Side-chain swaps in a nanobody against a bacterial tetratricopeptide repeat protein

The target was a bacterial tetratricopeptide repeat protein: MNTRTLAEIYVGQGHLKQAVDIYRRLVAAAPDDQALAARLAELRGQAGAELSATRGGARVDRLRALLRKIQARRRSS

Starting nanobody, numbered sequentially rather than by an antibody scheme: QVQLVESGGGVVQPGRSLRLSCAASGSTSSIDLMGWYRQAPGKQRELVASIYLENGGTNYADSVKGRFTISRDNSKNTMYLQMNSLKPEDTAVYYCYAVVFYDAGGGSSSYAQYWGQGTQVTVSS

The predicted pose of the binder on its target:
């Protein structure tokens, strides 16, 4: 099995973490390979953007829920 | 930027040991992967060993497995290559190598690769 091919299948399925894990192994075996390093950098950036968007949204939702509770208490007192 | 300085090379007899050191300076907290390459006269440079600094994941060339060990000392930003049971075929210039990934978030990323100047290892009777 071509390991790079498997990693790109994961990319096509949106499984960025699995693709990154494979590319980390490929880079460790050939750290001077510029194409592998470039692809790993690209995928790390994409995975980071997804995580940041998800984490930011969840945090905002929690903050909004807390605000509603505070506002409800003020009205009842 | 990262600067890499190797040390510990020398001339030794077959069967002996050497420890190579690679001192990293500059923006060292961003280094993701470090490793050693070697180049013998008339041959292409080849990977000897590499290590991911986050989790300690290592990779070794088949020709050195069981004889060489890559490690690091986080407190001094220094990577080591312990070379045991040295053979004449280990004779080469050994280069320290580092990869940095710059994750800016939001899908923006880049990388950089850094090389040391090399240290000579000669295994001869």
């Amino acid at each position: 099995m071509n390991t790079r091919t498997l990693a790109e299948i994961y990319v096509g399925q949106g499984h960025l973490k699995q693709a990154v894990d494979i590319y980390r192994r490929l880079v460790a075996a050939a750290p001077d390979d510029q194409a592998l390093a470039a692809r790993l950098a690209e995928l790390r950036g994409q995975a980071g953007a997804e995580l940041s968007a998800t984490r930011g949204g969840a945090r905002v939702d929690r903050l909004r829920a807390l605000l509603r509770k505070i506002q409800a208490r003020r009205r009842s007192s | 930027q990262v600067q890499l300085v190797e040390s510990g090379g020398g001339v030794v007899q077959p069967g002996r040991s050497l420890r190579l050191s690679c001192a990293a300076s500059g923006s060292t907290s961003s280094i993701d992967l470090m490793g050693w390459y070697r180049q013998a006269p008339g041959k292409q440079r080849e990977l000897v060993a590499s290590i991911y600094l986050e989790n300690g994941g290592t990779n070794y060339a088949d020709s050195v497995k069981g004889r060489f060990t890559i490690s690091r000392d986080n407190s001094k930003n220094t990577m080591y290559l312990q070379m045991n049971s040295l053979k004449p075929e280990d004779t080469a210039v050994y280069y320290c190598y580092a990869v940095v990934f710059y994750d800016a978030g939001g899908g923006s990323s880049s990388y950089a690769q850094y090389w040391g100047q090399g240290t000579q290892v000669t295994v001869s009777s």

All structures and outcomes were computed predictions, and none was confirmed by experiment.

The variant D103->P + S110->L greatly reduced predicted binding relative to the starting design. In the binder's CDR3, D103 had made no stable contact and S110 had only grazed target A41, so their contacts did not explain the loss. The variant could not be placed reliably, perhaps because proline restricted the loop.

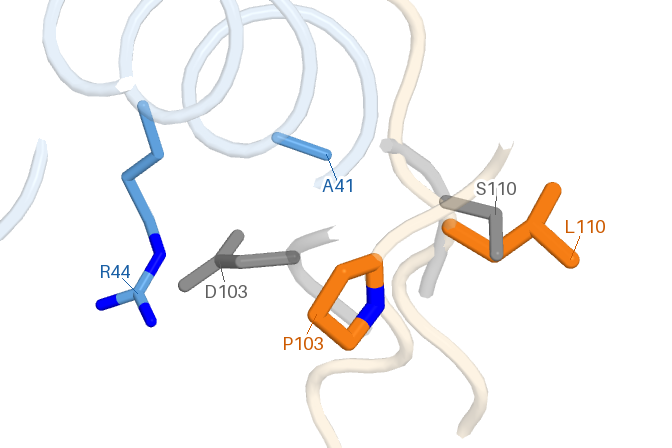
D103->P + S110->L is overlaid on the earlier pose near target A41 and R44, with old side chains gray, new ones orange and target residues blue. Only one of the repeated predictions is pictured each time, with dashes for its possible hydrogen bonds; a bond that most other predictions lack is treated as absent in the text.

With V99->T + G107->L, predicted binding was again sharply reduced. Binder V99 had brushed target P31, and binder G107 had skimmed target G45, Q46 and A49. No dependable complex emerged, possibly because this part of CDR3 needed the small size or flexibility of glycine.

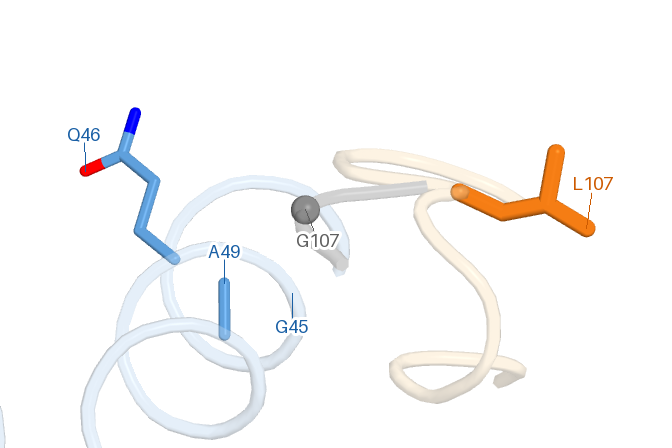
G107->L is overlaid on the earlier pose beside target G45, Q46 and A49.

Y52->E + S109->T strongly reduced predicted binding and left the pose uncertain. In CDR2, Y52 had rested on target R24 and A28 and hydrogen-bonded to the R24 backbone, while binder S109 had bonded to the backbone of target A41. Glutamate probably could not replace an aromatic ring's broad contact, even near arginine.

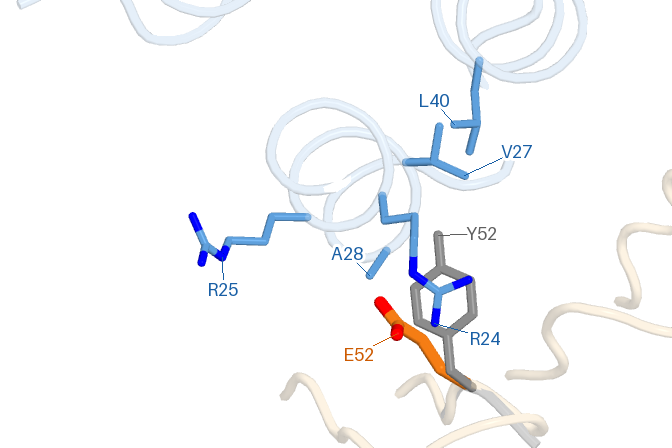
Y52->E is shown on the earlier pose with target R24, V27, A28 and L40.

Y52->W + Q113->K left predicted binding essentially unchanged, and the starting design remained the current lead. Binder W52 kept the backbone bond and lay against target R24, V27 and L40, while K113 in CDR3 bonded to the backbone of target D32 instead of P31. Contacts lost elsewhere, with target V27 and A41, may have offset any gain.

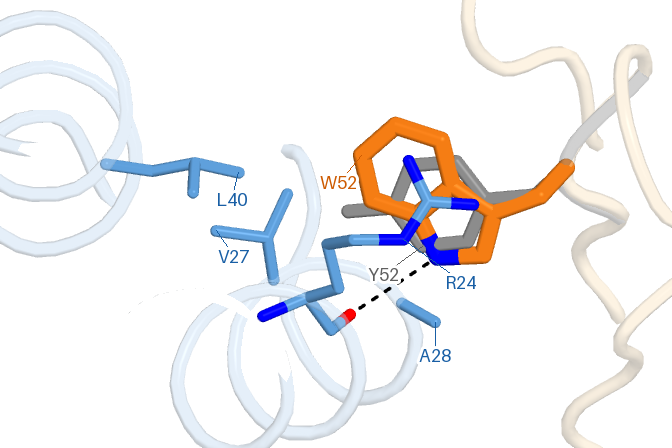
Y52->W is shown with target R24, V27, A28 and L40, the old binder overlaid on the new pose.

For S50->H + N59->F, predicted binding was greatly reduced. In CDR2, S50 had hydrogen-bonded to the backbone of target A28, and N59 had touched target A28 and A29. The two rings may have crowded this helix end, although no reliable structure was obtained.

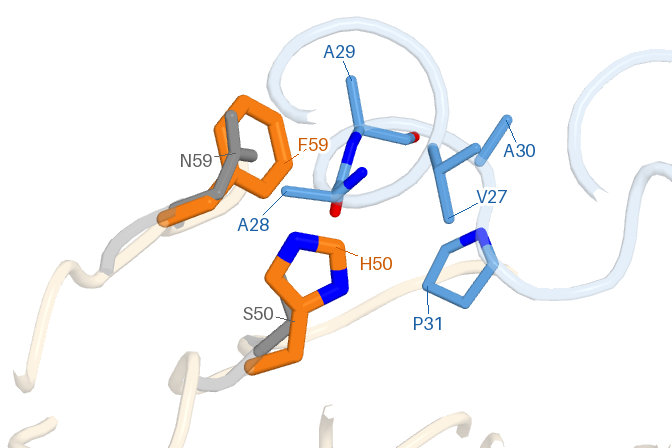
S50->H + N59->F is overlaid on the earlier pose along target V27 to P31.

Y52->W + Q113->M improved predicted binding and became the current lead. Binder W52 retained the tyrosine's contacts and also reached target L40. Binder M113 traded a backbone hydrogen bond for packing against target P31 and D32, while binder Y97 and S109 also lost backbone bonds. Only position 113 distinguished this variant from Y52->W + Q113->K, suggesting that the target's proline-containing loop suited a flexible nonpolar chain better than a charged one.

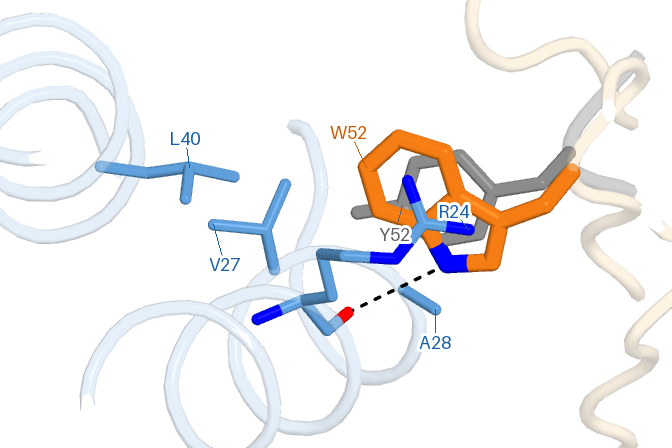
Y52->W is shown against target R24, V27, A28 and L40.

Against this lead, S50->A + S109->M reduced predicted binding substantially and gave no credible pose. Binder S50 had bonded to and rested on target A28, and binder S109 had touched target A41. Removal of the S50 hydroxyl was a plausible cause, but could not be separated from the added bulk of methionine.

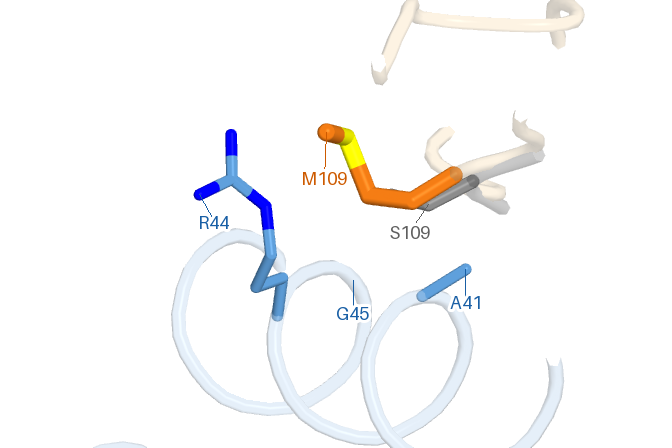
S109->M is placed on the earlier pose near target A41, R44 and G45.

Predicted binding was also much reduced by L33->Q + Y97->F. Both Q33 in CDR1 and F97 in CDR3 still met target P31, but binder positions 33, 50 and 52 all lost their packing against target A28. Polar glutamine may have been a poor match for this nonpolar patch.

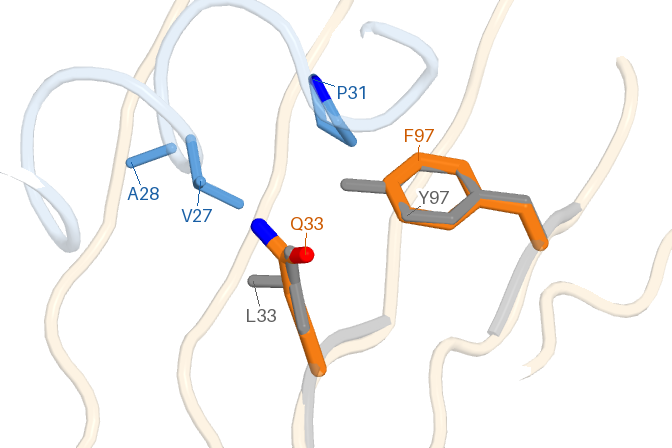
L33->Q + Y97->F is shown with target V27, A28 and P31, the old binder overlaid on the new pose.

With S109->Y + S110->K, predicted binding improved, and both swaps were carried forward. Binder Y109 lay against target G45, whereas serine had touched A41, and binder K110 still only grazed target A41. A helical glycine leaves a flat surface that a ring can cover, which may explain the gain, though neither swap was tested alone.

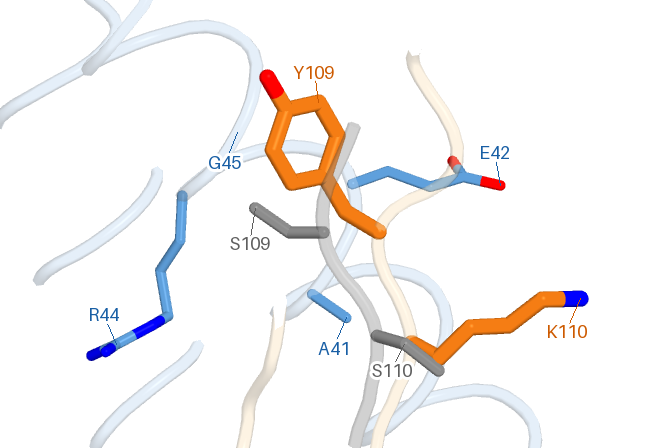
S109->Y + S110->K is shown beside target A41, E42, R44 and G45.

Y109->S + M113->L greatly reduced predicted binding, and the complex could not be modelled with confidence. The swaps removed the ring from target G45 and replaced the methionine on target P31 and D32. Shorter, branched leucine may have followed that loop less closely.

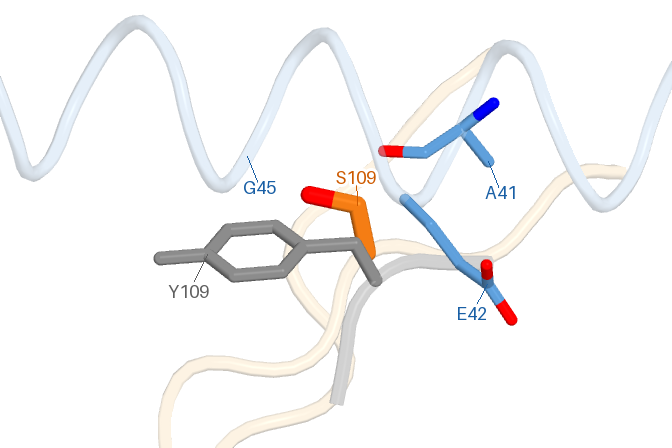
Y109->S is overlaid on the earlier pose near target A41, E42 and G45.

S50->V + M113->W caused another large reduction in predicted binding, with no settled pose. Valine lacked a hydroxyl to bond with the backbone of target A28, and tryptophan may have been too bulky for methionine's place on target P31 and D32.

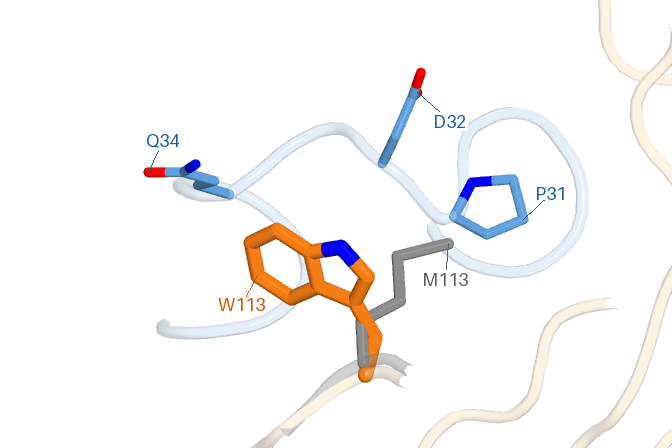
M113->W is shown on the earlier pose with target P31, D32 and Q34.

After L33->I + N55->P, predicted binding was reduced. The pose shifted, and binder I33 met target R24, V27 and A28 but no longer P31. In CDR2, P55 touched target D21 in place of the asparagine's hydrogen bond to target R24. Binder D32 gained a salt bridge to that arginine, apparently too little to compensate, as binder W52 lost its backbone bond and its contact with target L40.

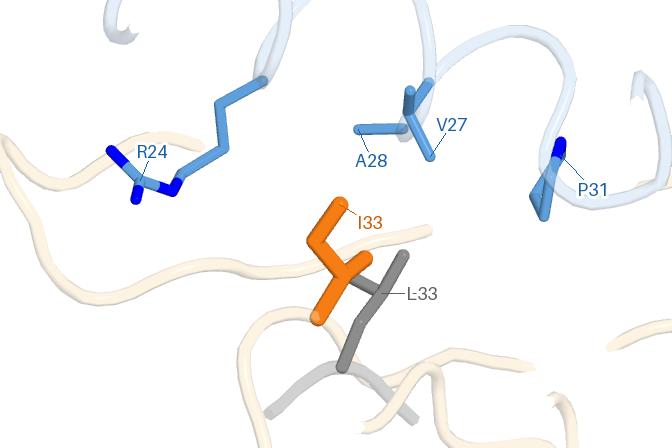
L33->I is shown among target R24, V27, A28 and P31.

Y97->F + Y111->K sharply reduced predicted binding and yielded no trustworthy complex. Binder Y97 had rested on target P31, and Y111 in CDR3 had covered target Q34, A37 and A38. A charged lysine was probably a poor substitute for a ring on this alanine-rich helix face.

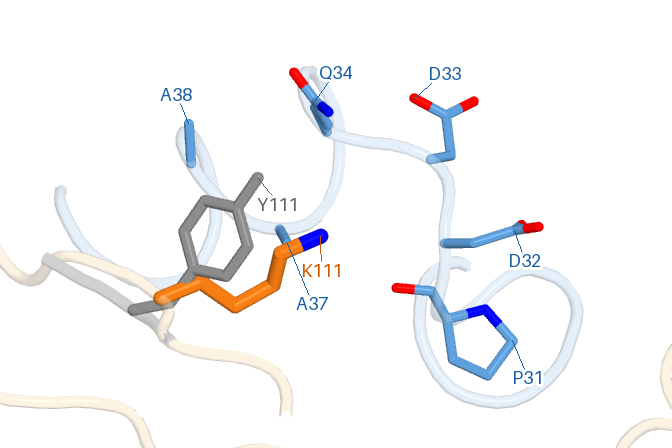
Y111->K is overlaid on the earlier pose near target Q34, A37 and A38.

For S50->G + Y109->W, predicted binding was strongly reduced. Binder W109 reached target A41 as well as G45, but binder G50 made no lasting contact. Binder N59 took up a backbone bond to target A28 while losing A29, and binder L33 lost target A28. The pattern suggested that losing the serine loosened this patch, although the tryptophan could not be excluded as a cause.

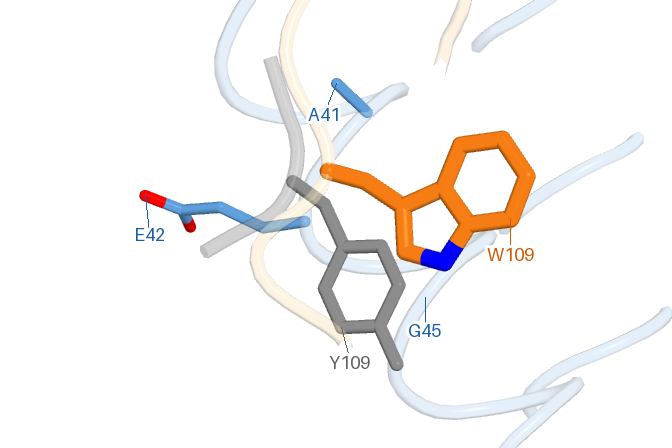
Y109->W is shown against target A41, E42 and G45.

D32->S + Y97->D greatly reduced predicted binding, leaving the placement unresolved. The swaps removed the salt bridge from binder D32 in CDR1 to target R44, along with the ring on target P31. The new aspartate may also have been repelled by the target's own D32.

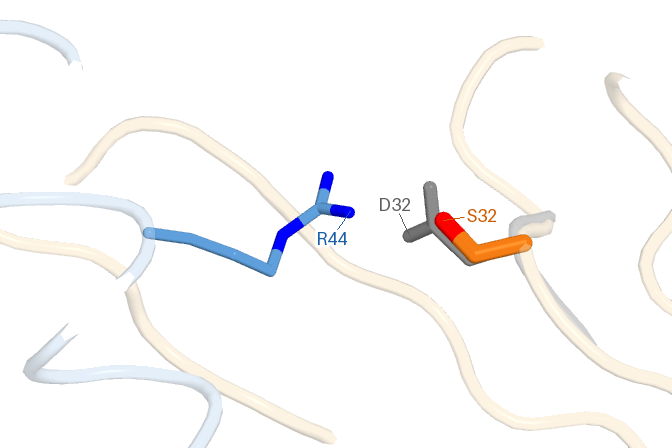
Binder D32->S is placed on the earlier pose opposite target R44.

Y97->F + V99->L improved predicted binding and became the current lead. Binder F97 stayed on target P31, and binder L99 joined it there, where valine had made no stable contact. Fuller nonpolar enclosure of the proline plausibly outweighed some packing lost at target A28 and Q34. The result also suggested that the earlier losses involving Y97->F owed more to its partner swaps.

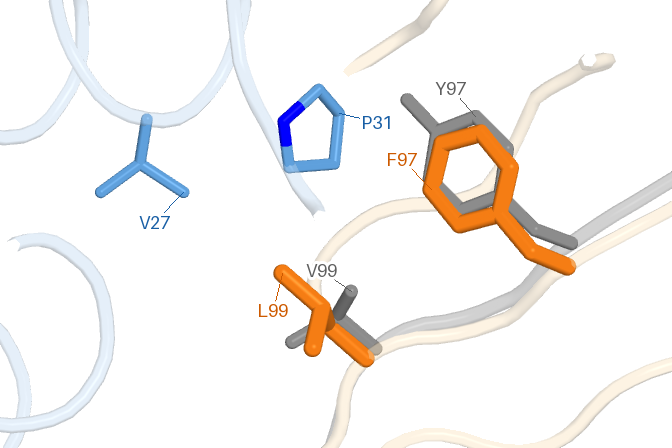
Y97->F + V99->L is shown with target V27 and P31.

With S50->R + F97->S, predicted binding was far below that of the current lead, and no reliable pose was found. Arginine was probably too large for the serine's site by target A28, while the second swap stripped a ring from target P31.

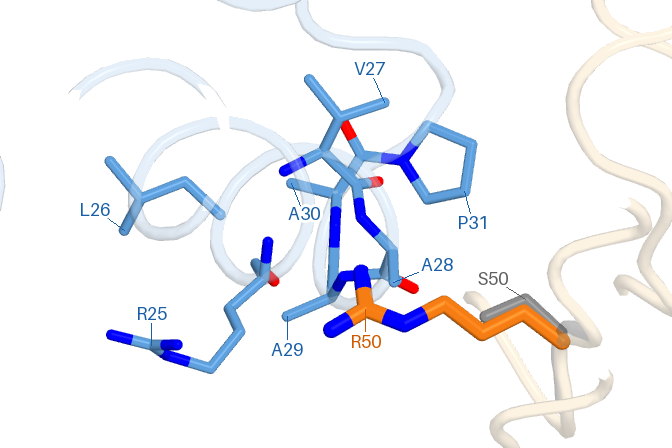
S50->R is overlaid on the earlier pose along target R25 to P31.

L33->F + Y111->D reduced predicted binding severely, with the pose left in doubt. Phenylalanine may have crowded the leucine's place at target P31, and aspartate offered a charge where tyrosine had covered the methyl groups of target A37 and A38.

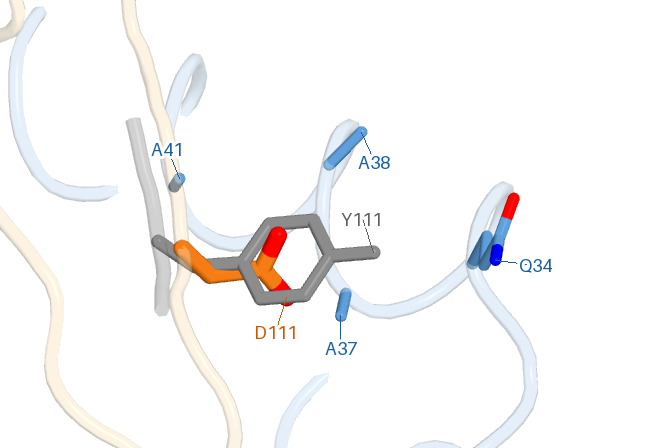
Y111->D is shown on the earlier pose with target Q34, A37, A38 and A41.

S50->K + N59->W greatly reduced predicted binding and gave no convincing complex. Binder S50 had bonded to the backbone of target A28, and binder N59 had lain against target A28 and A29. Large side chains again seemed ill suited to this close approach.

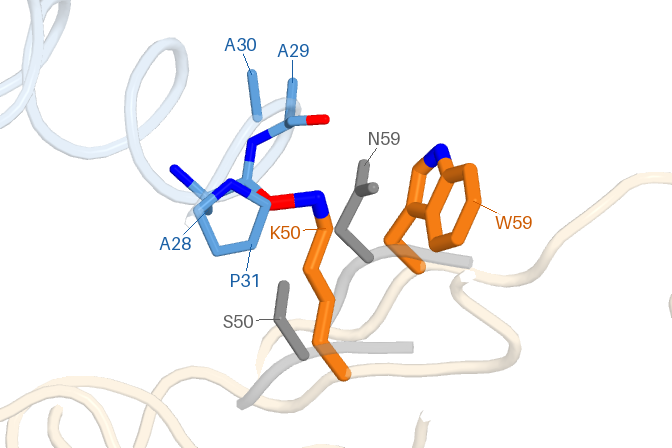
S50->K + N59->W is overlaid on the earlier pose near target A28 to P31.

The best design carried Y52->W + Y97->F + V99->L + S109->Y + S110->K + Q113->M. Its interface was confidently modelled, and its predicted binding was greatly improved over the start.

Final sequence: QVQLVESGGGVVQPGRSLRLSCAASGSTSSIDLMGWYRQAPGKQRELVASIWLENGGTNYADSVKGRFTISRDNSKNTMYLQMNSLKPEDTAVYYCFALVFYDAGGGSYKYAMYWGQGTQVTVSS

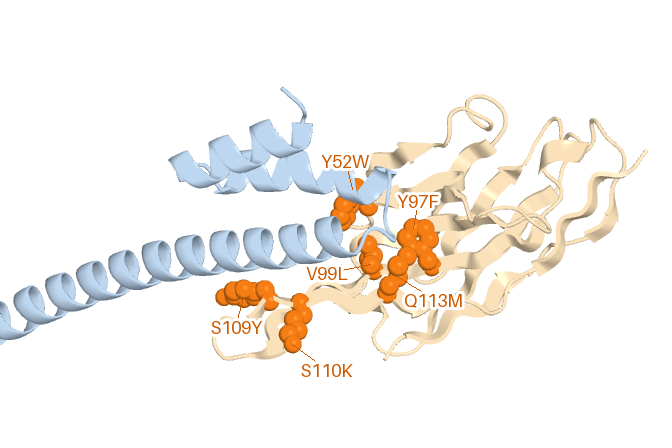
The final complex is shown with the target in pale blue, the binder in pale orange and the changed side chains as orange spheres.

Overall, the predictions favored nonpolar side chains around target P31, supplied by binder L33, F97, L99 and M113 together with framework Y37 and L47. They favored aromatic rings on the helices, with binder W52 on target R24, V27, A28 and L40, binder F101 on target L40, A41 and R44, binder Y109 on target G45, and binder Y111 on target A37 and A38. Polar contacts completed the interface: binder D32, R45 and E54 formed salt bridges with target R44, D32 and R24, respectively, while binder N55 bonded to target R24 and the small binder S50 to the backbone of target A28.

The predictions disfavored every variant that replaced binder S50, as well as those with a large ring at binder position 59, a charge at 111, a small polar residue at 97, or a substitute for binder D32 or L33. Because the swaps came in pairs, these preferences for individual positions remained inferences.